Engineer: The target is a RAMA domain-containing protein from Rhodovastum atsumiense, possibly just one domain of it: MMATIQIDFDVEKALFALRETEEMTFNDVLRKKLGLPPKQQPIDPKPLLPWNYDKISLPHGTELRLNHQGREHRAEIVDGLWILNGKPQNSPTAAARTIIDTKAALNGWWKWEAKRPGDVEWEWLGNLRKEAEQMKAIAP

The starting design is a 63-residue minibinder: SKRKLSEKDIKNLLLEFEDVAKKIGPSILRNIVEDPDYKDFTLEQMKEVIIDFGKDNGVPVKN

In silico complex, binder last:
């Protein structure tokens, strides 16, 4: 949550000159001058893209897990991409196929669980997709 | 949606695989069985899906 203040040009120039790095915001400068601890997160981060697939959207930073043969495999949504072992994947099923070697039908939507930023619990990806489809189906 | 399995077939699957339903939640199992990705699956193909899901979630499969 950020407040806004109006400053004149002279104040703006002074704040700009007090920046020790190009990454420091005016808020960083003010916190330092006011004796407040530094903030941990980037001051003006670029918007990081969600992963969009059909009607479902998963925010950047969504964690994904797949349990197979007693082993947990992890993936993550990174700036619009589903990343597994450092490689982008085209779909949940494609991602699952890199782990599960089967000639039988494979449906990644019911192999992956997701945990979005701020979620407390893991949810089945297929359930999230169903919820997303239902929300769009009832919208006028 | 026009899935191949009838509502009766689905209810019978949920009863047959009660052990999977208890482990993962009955509503989750129903959502799997009703998923449009499986609309053309036969009863036997759907049983294979549920058995496989149970294996990955700690439900022993009876032979």
């Amino acid at each position: 949550m950020m407040a806004t203040i109006q400053i004149d040009f002279d104040v703006e120039k002074a704040l700009f000159a007090l920046r020790e790095t190009e990454e420091m915001t005016f808020n960083d400068v003010l916190r330092k001058k006011l004796g407040l601890p530094p903030k941990q997160q980037p001051i003006d981060p670029k918007p990081l893209l969600p992963w969009n697939y059909d009607k479902i959207s998963l925010p950047h930073g969504t964690e994904l897990r797949l349990n197979h043969q007693g082993r947990e495999h992890r993936a993550e949504i990174v700036d619009g991409l589903w990343i597994l072992n450092g490689k982008p994947q085209n779909s949940p099923t494609a991602a699952a196929r890199t782990i599960i070697d089967t000639k039988a039908a494979l449906n990644g939507w019911w192999k992956w669980e997701a945990k979005r930023p701020g979620d407390v619990e893991w949810e089945w990806l297929g359930n999230l997709r169903k919820e997303a489809e239902q929300m769009k189906a009832i919208a006028p | 949606s026009k899935r191949k399995l009838s509502e009766k077939d689905i209810k019978n699957l949920l009863l047959e695989f009660e052990d999977v339903a208890k482990k993962i939640g009955p509503s989750i199992l129903r959502n799997i069985v009703e998923d449009p990705d499986y609309k053309d699956f036969t009863l036997e193909q759907m049983k294979e899906v549920i058995i496989d899901f149970g294996k990955d979630n700690g439900v022993p499969v009876k032979n």

How does it sit?

Analyst: Every structure and binding outcome here is computed, not measured. The binder's third helix, following loop and fourth helix cover two target tryptophans. Binder Ile28, Phe53 and Asn57 rest against Trp124, while Asn31, Ile32, Asp35 and Phe53 meet Trp110. Around them, the binder's acidic side chains pair with target Lys111, Arg129 and Lys130.

Engineer: Binder Asn31 lies against target Trp110 and Lys130, hydrogen-bonding to Asn127 and Lys130, and Ile32 leans on Trp110. What would you anticipate from N31D with I32V?

Analyst: A large predicted decline. The binder docks differently, with Asp31 making no lasting contact and Val32 just grazing target Ala105. Losing the amide's hydrogen-bond donor, trimming the hydrophobic cover, or both could be responsible.

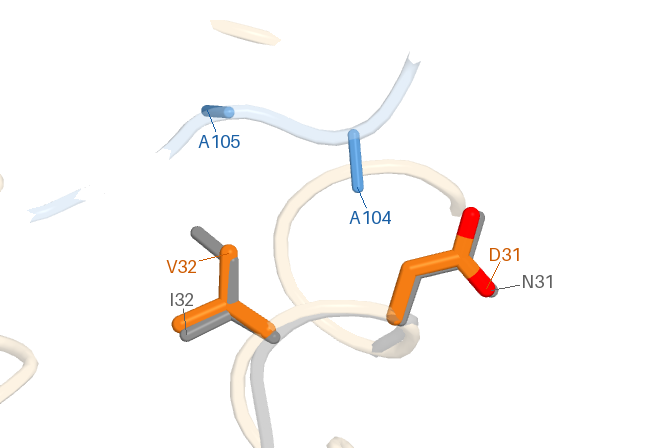
N31D and I32V near target Ala104 and Ala105, with the old binder overlaid on the new pose, old side chains gray, new ones orange and target residues blue. These views use one predicted model apiece and draw its polar contacts as dashes; the text follows the consensus of the predictions, so the two can differ.

Engineer: How do I28T and F41Y affect recognition? Ile28 rests on target Trp124, and Phe41, in a loop, brushes Ala105.

Analyst: Predicted recognition improves, making this mutant the incumbent. Thr28 keeps the Trp124 contact and adds a hydrogen bond to target Asn127, while Tyr41 still only brushes Ala105. Threonine's methyl and hydroxyl plausibly suit a spot between a ring and an amide, though the two changes aren't separated.

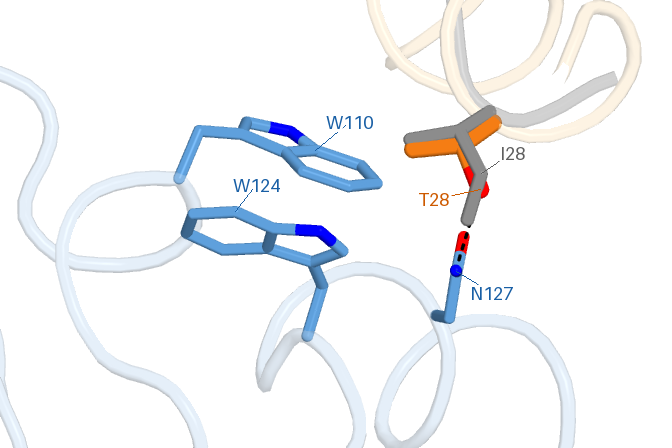
I28T beside target Trp110, Trp124 and Asn127.

Engineer: Up, down or flat for P26Y with L43V? Neither original residue, in the third and fourth helices respectively, holds onto the target.

Analyst: Flat, by prediction, so the incumbent stays. The replacements don't engage the target either, which probably explains it.

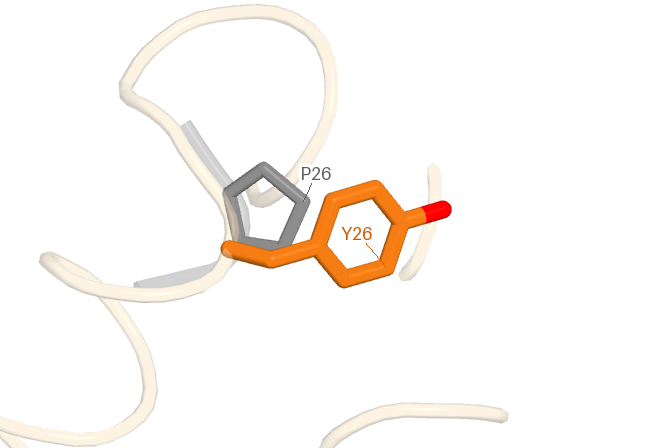
P26Y, with no target residue near enough to draw.

Engineer: Loop residue Phe17 and the fourth helix's Leu43 and Lys55 all lack stable target contacts. Is the F17Y, L43V, K55R mutant stronger or weaker than the incumbent?

Analyst: Neither; it is expected to bind about equally and isn't kept. All three changes are conservative and stay off the interface.

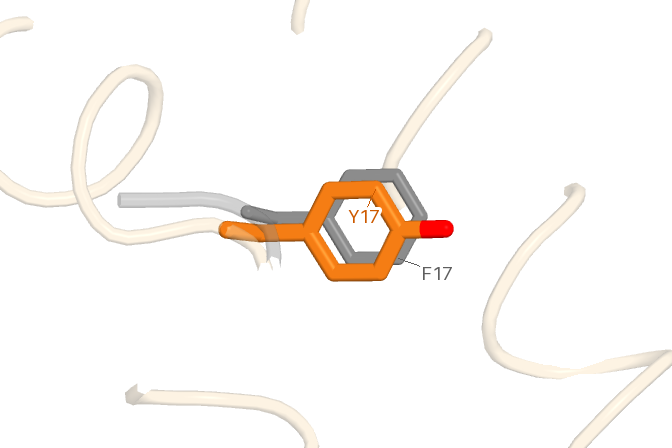
F17Y, with no target residue in drawing range.

Engineer: Rate R3Y, T28I and K55E together. Only Thr28 engages the target, through Trp124 and Asn127.

Analyst: Most likely harmful to predicted binding. Ile28 still meets Trp124 but cannot hydrogen-bond to Asn127, and the other two remain out of contact. Binder Glu34 also loses its salt bridge to Lys130, and binder Tyr38 its contact with Trp110. That supports a role for the threonine hydroxyl without isolating it.

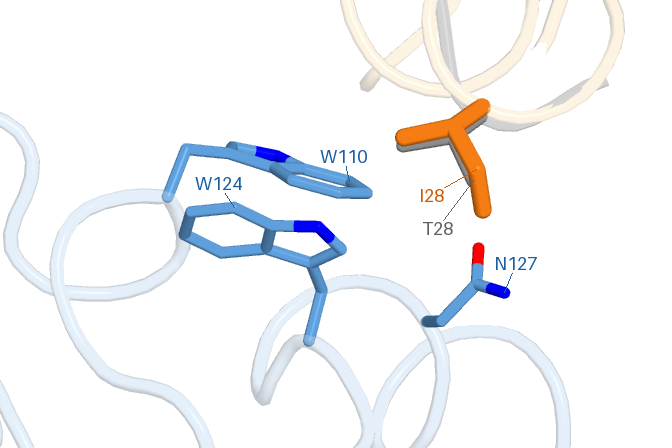
T28I beside target Trp110, Trp124 and Asn127.

Engineer: Loop residue Asp37 hydrogen-bonds to target Asn107 and pairs with Arg129, while Thr28 holds Trp124 and Asn127. True or false: T28K with D37G favors binding.

Analyst: False; it is predicted to disfavor binding heavily, and no reliable docking emerges. Glycine removes a carboxylate and lysine adds positive charge facing an already basic surface, so either could hurt.

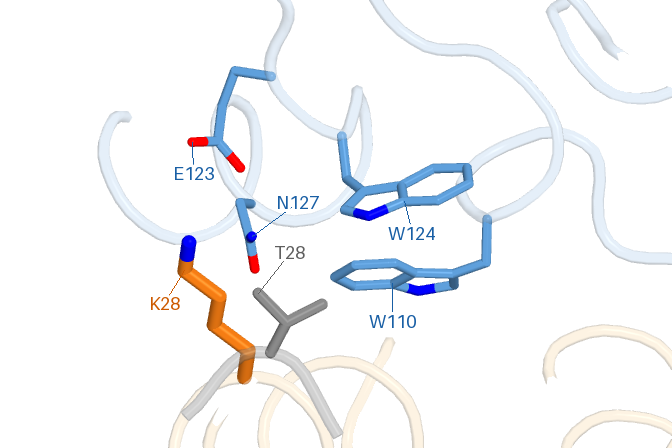
T28K with target Trp110, Glu123, Trp124 and Asn127.

Engineer: What should I expect from D37E, Y38H and D52E? Asp37 links to target Asn107 and Arg129, Tyr38 hydrogen-bonds to Asn107 and lies against it and Trp110, and Asp52 pairs with Lys111.

Analyst: A predicted decline. Glu37 keeps the Arg129 salt bridge but only touches Asn107. His38 keeps its hydrogen bond without the packing, and Glu52 hardly reaches Lys111. Binder Thr28 also leaves Trp124, and Asn31 loses its hydrogen bond to Lys130. Both acids keep their charge, so side-chain length and ring size seem to matter too.

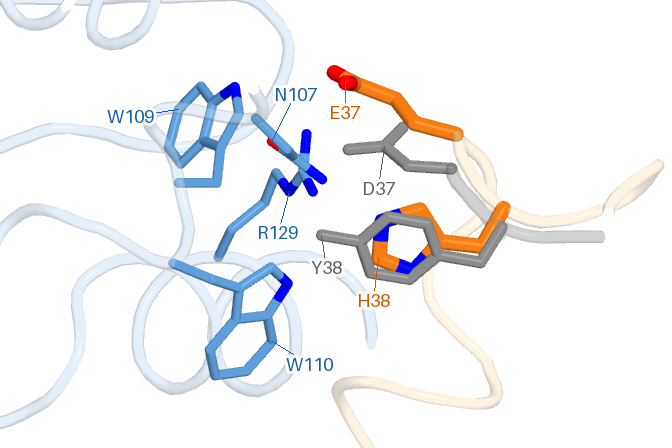
D37E and Y38H among target Asn107, Trp109, Trp110 and Arg129.

Engineer: What happens to recognition with N31I and D37T? Asn31 hydrogen-bonds to target Asn127 and Lys130, and Asp37 to Asn107 while pairing with Arg129.

Analyst: It suffers badly in the prediction, which finds no convincing placement. Isoleucine can't make side-chain hydrogen bonds and threonine can't form a salt bridge, so two polar anchors are probably lost together.

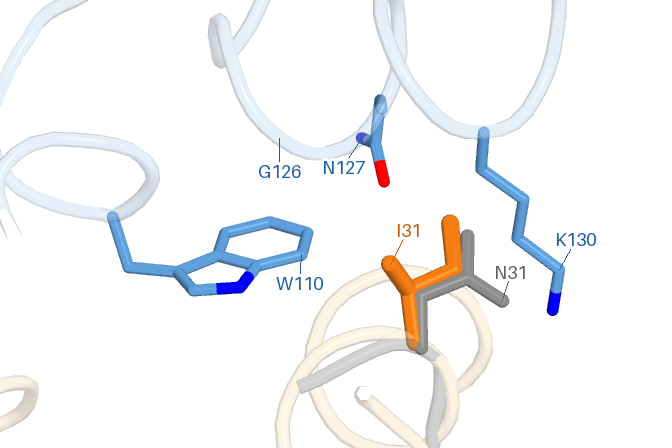
N31I overlaid on the earlier pose, near target Trp110, Gly126, Asn127 and Lys130.

Engineer: I32V with D37V alters the residue on target Trp110 and the one linking Asn107 and Arg129. Up, down or flat?

Analyst: Predicted binding goes far down. Val32 still meets Trp110, but Val37 merely skims Asn107, with no salt bridge. Binder Asp35 picks up a hydrogen bond to Asn107, while Tyr38 slips off Trp110. I suspect the missing carboxylate, though the smaller Val32 may contribute.

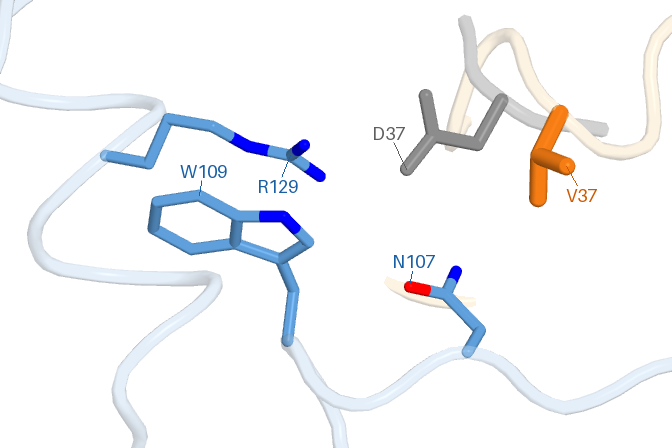
D37V near target Asn107, Trp109 and Arg129.

Engineer: Asn31 contacts target Trp110, Asn127 and Lys130, Asp35 bonds to Trp110 and Arg129, and Tyr38 meets Asn107 and Trp110. Is the N31F, D35G, Y38L mutant stronger or weaker?

Analyst: Much weaker, as modelled, and the binder shifts. Phe31 spreads over target Trp110, Arg129, Lys130 and Glu133, with a backbone hydrogen bond to Arg129. Gly35 scarcely meets Arg129, and Leu38 lies against Thr93 and Asn107. Binder Asp37 gains hydrogen bonds to Thr93 and Trp109, and Tyr41 settles on Ala105, but Thr28 loses both partners and Glu34 its salt bridge. The new contacts apparently can't replace the original polar network.

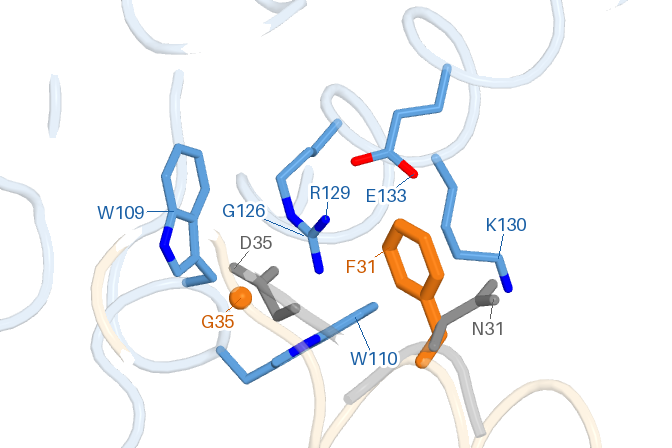
N31F and D35G, with the old binder overlaid on the new pose, near target Trp109, Trp110, Gly126, Arg129, Lys130 and Glu133.

Engineer: How would you rate K11E, I24V and K55R? They sit in the first, second and fourth helices, where none of the original residues has a lasting target contact.

Analyst: Most likely beneficial, going by the prediction, and this mutant becomes the incumbent. The new residues stay off the target too, so contacts don't explain the gain. K55R also appeared in a neutral mutant, and no single change can take the credit.

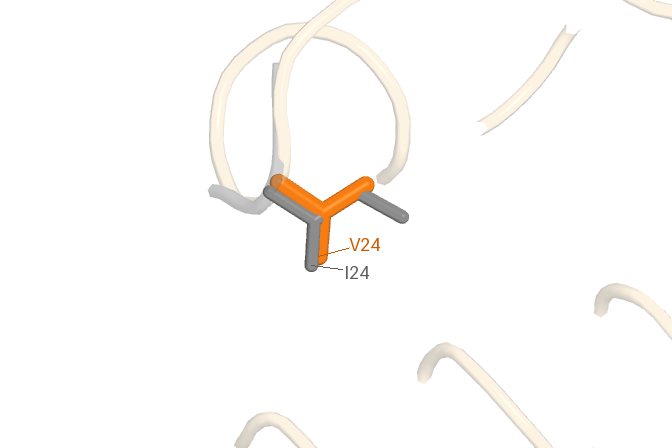
I24V, with no target residue close enough to show.

Engineer: Ile32 leans on target Trp110 and Asp52 pairs with Lys111. True or false: I32T with D52N favors binding over the new incumbent.

Analyst: False; computed binding is far worse. Thr32 still touches Trp110, and binder Asp35 now rests against it too, but Asn52 loses hold of the target. Removing Lys111's charged partner and putting a more polar residue on the ring are both plausible costs.

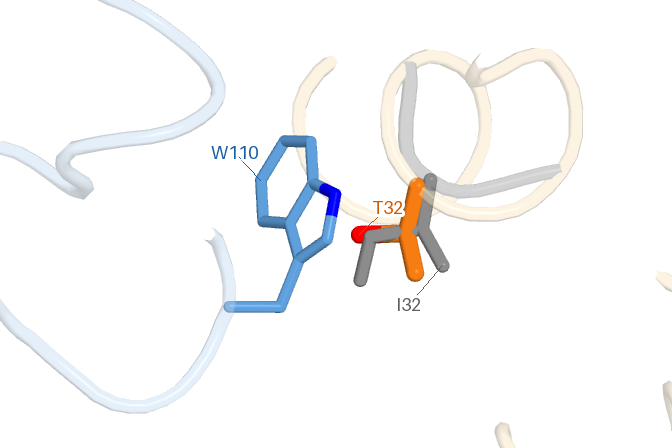
I32T against target Trp110.

Engineer: What do you anticipate for T28V with N31Q? Both original residues hydrogen-bond to target Asn127, with Thr28 also on Trp124 and Asn31 on Trp110 and Lys130.

Analyst: A steep predicted decline, with no dependable binding arrangement. Valine has threonine's shape without its hydroxyl, and glutamine moves the amide one carbon farther out. Together they may undo both links to Asn127.

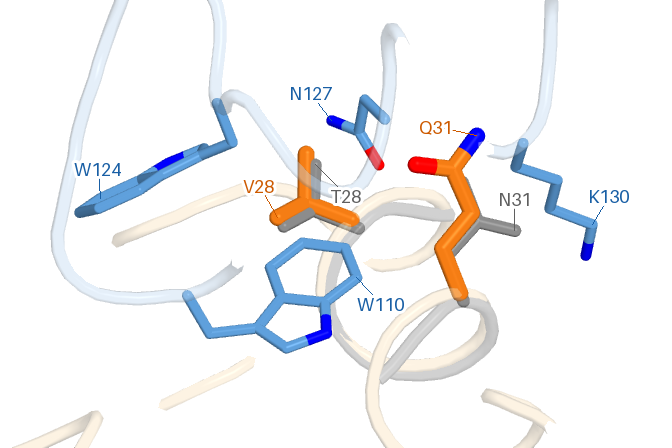
T28V and N31Q overlaid on the earlier pose, near target Trp110, Trp124, Asn127 and Lys130.

Engineer: Asp35 and Asp37 both pair with target Arg129, and hydrogen-bond to Trp110 and Asn107 respectively. What do D35K and D37G do to recognition?

Analyst: Modelled recognition suffers severely, and the binder's position becomes uncertain. Arg129 loses both acidic partners, and the new lysine would probably repel it.

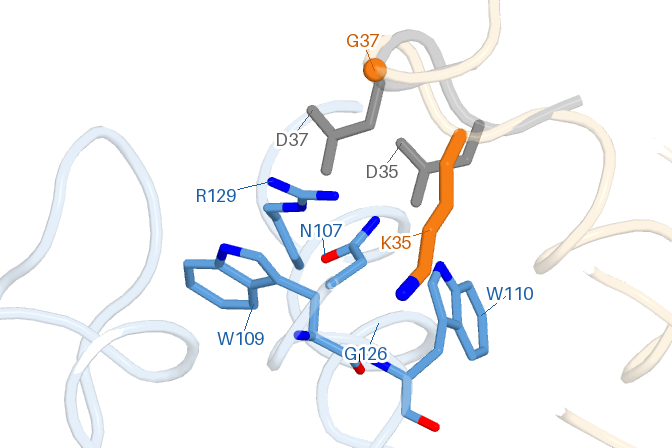
D35K and D37G overlaid on the earlier pose, near target Asn107, Trp109, Trp110, Gly126 and Arg129.

Engineer: Up, down or flat for T28L, I32W and D52W? The originals engage target Trp124 and Asn127, Trp110, and Lys111, in that order.

Analyst: Sharply down in the prediction, without a trustworthy complex. The changes remove a hydroxyl and a charge, and the added bulk may crowd the interface. Their shares can't be separated.

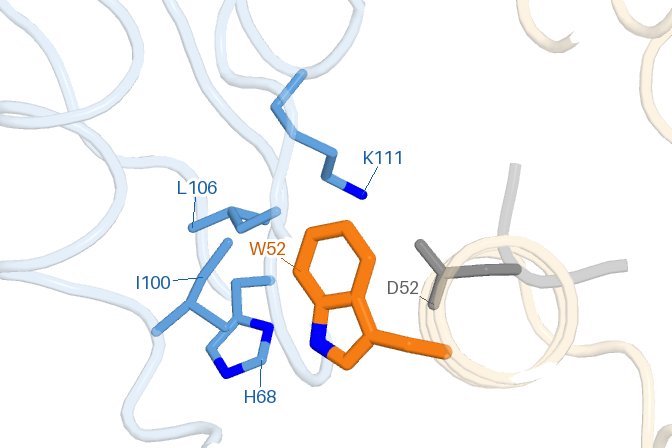
D52W near target His68, Ile100, Leu106 and Lys111.

Engineer: Loop residue Lys4, first-helix Leu15 and fourth-helix Gln45 have no regular target partners. Do K4L, L15K and Q45K make a stronger or weaker binder?

Analyst: Neither; predicted binding is about equivalent, and the incumbent stands. The chemistry changes considerably, but presumably too far from the target to matter, since no contacts appear at these positions.

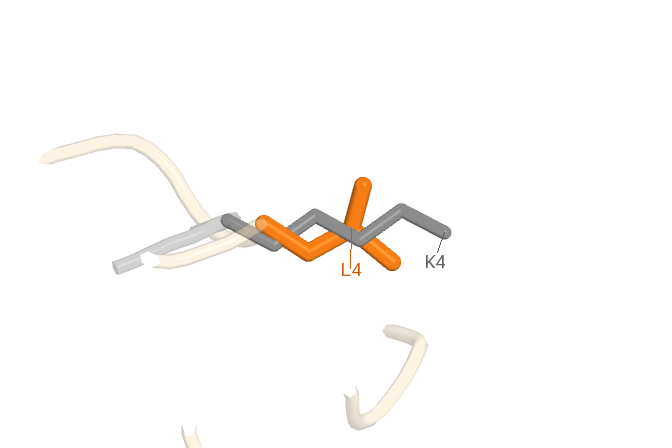
K4L, with no target residue nearby to draw.

Engineer: Rate T28S with F53D. Thr28 meets target Trp124 and Asn127, and Phe53 lies against both Trp110 and Trp124.

Analyst: Most likely very harmful, as no credible docking is predicted. Serine retains a hydroxyl but drops a methyl, while aspartate puts a charge where a ring spanned two tryptophans. The latter looks more disruptive, though that is an inference.

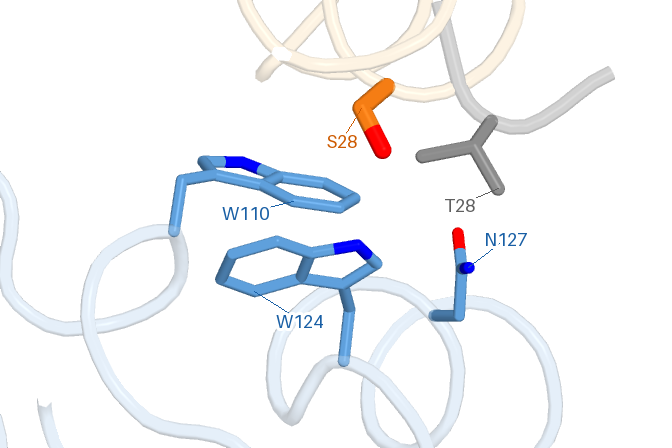
T28S beside target Trp110, Trp124 and Asn127.

Engineer: Which design comes out best overall?

Analyst: The one carrying I28T and F41Y plus K11E, I24V and K55R. It is predicted to bind better than the start, with a confidently modelled interface.

Its sequence is: SKRKLSEKDIENLLLEFEDVAKKVGPSTLRNIVEDPDYKDYTLEQMKEVIIDFGRDNGVPVKN

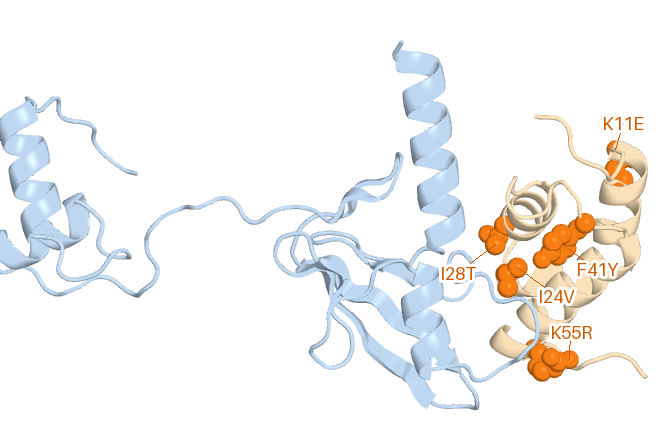
The final complex, with the target pale blue, the binder pale orange and side chains that differ from the start as orange spheres.

Engineer: So what does this target want from a binder?

Analyst: The predictions favor hydrophobic cover for its tryptophans, ringed by well-fitted polar groups. Binder Phe53 spans target Trp110 and Trp124, while Ile32 and Tyr38 add cover on Trp110 and Asn57 on Trp124. Compact hydrogen-bonding residues, Thr28 and Asn31, suit target Asn127. Acids face the basic rim: binder Glu34 at Lys130, Asp35 and Asp37 at Arg129, and Asp52 and Asp56 at Lys111. Asp37 and Tyr38 also hydrogen-bond to target Asn107.

Since changes always come in groups, individual preferences remain inferences. Still, the predictions argue against neutralizing, reversing or lengthening the aspartates at 35, 37 and 52, replacing Thr28 or Asn31, resizing Ile32 or Tyr38, and putting a charge at 53. Positions away from the interface look far more forgiving.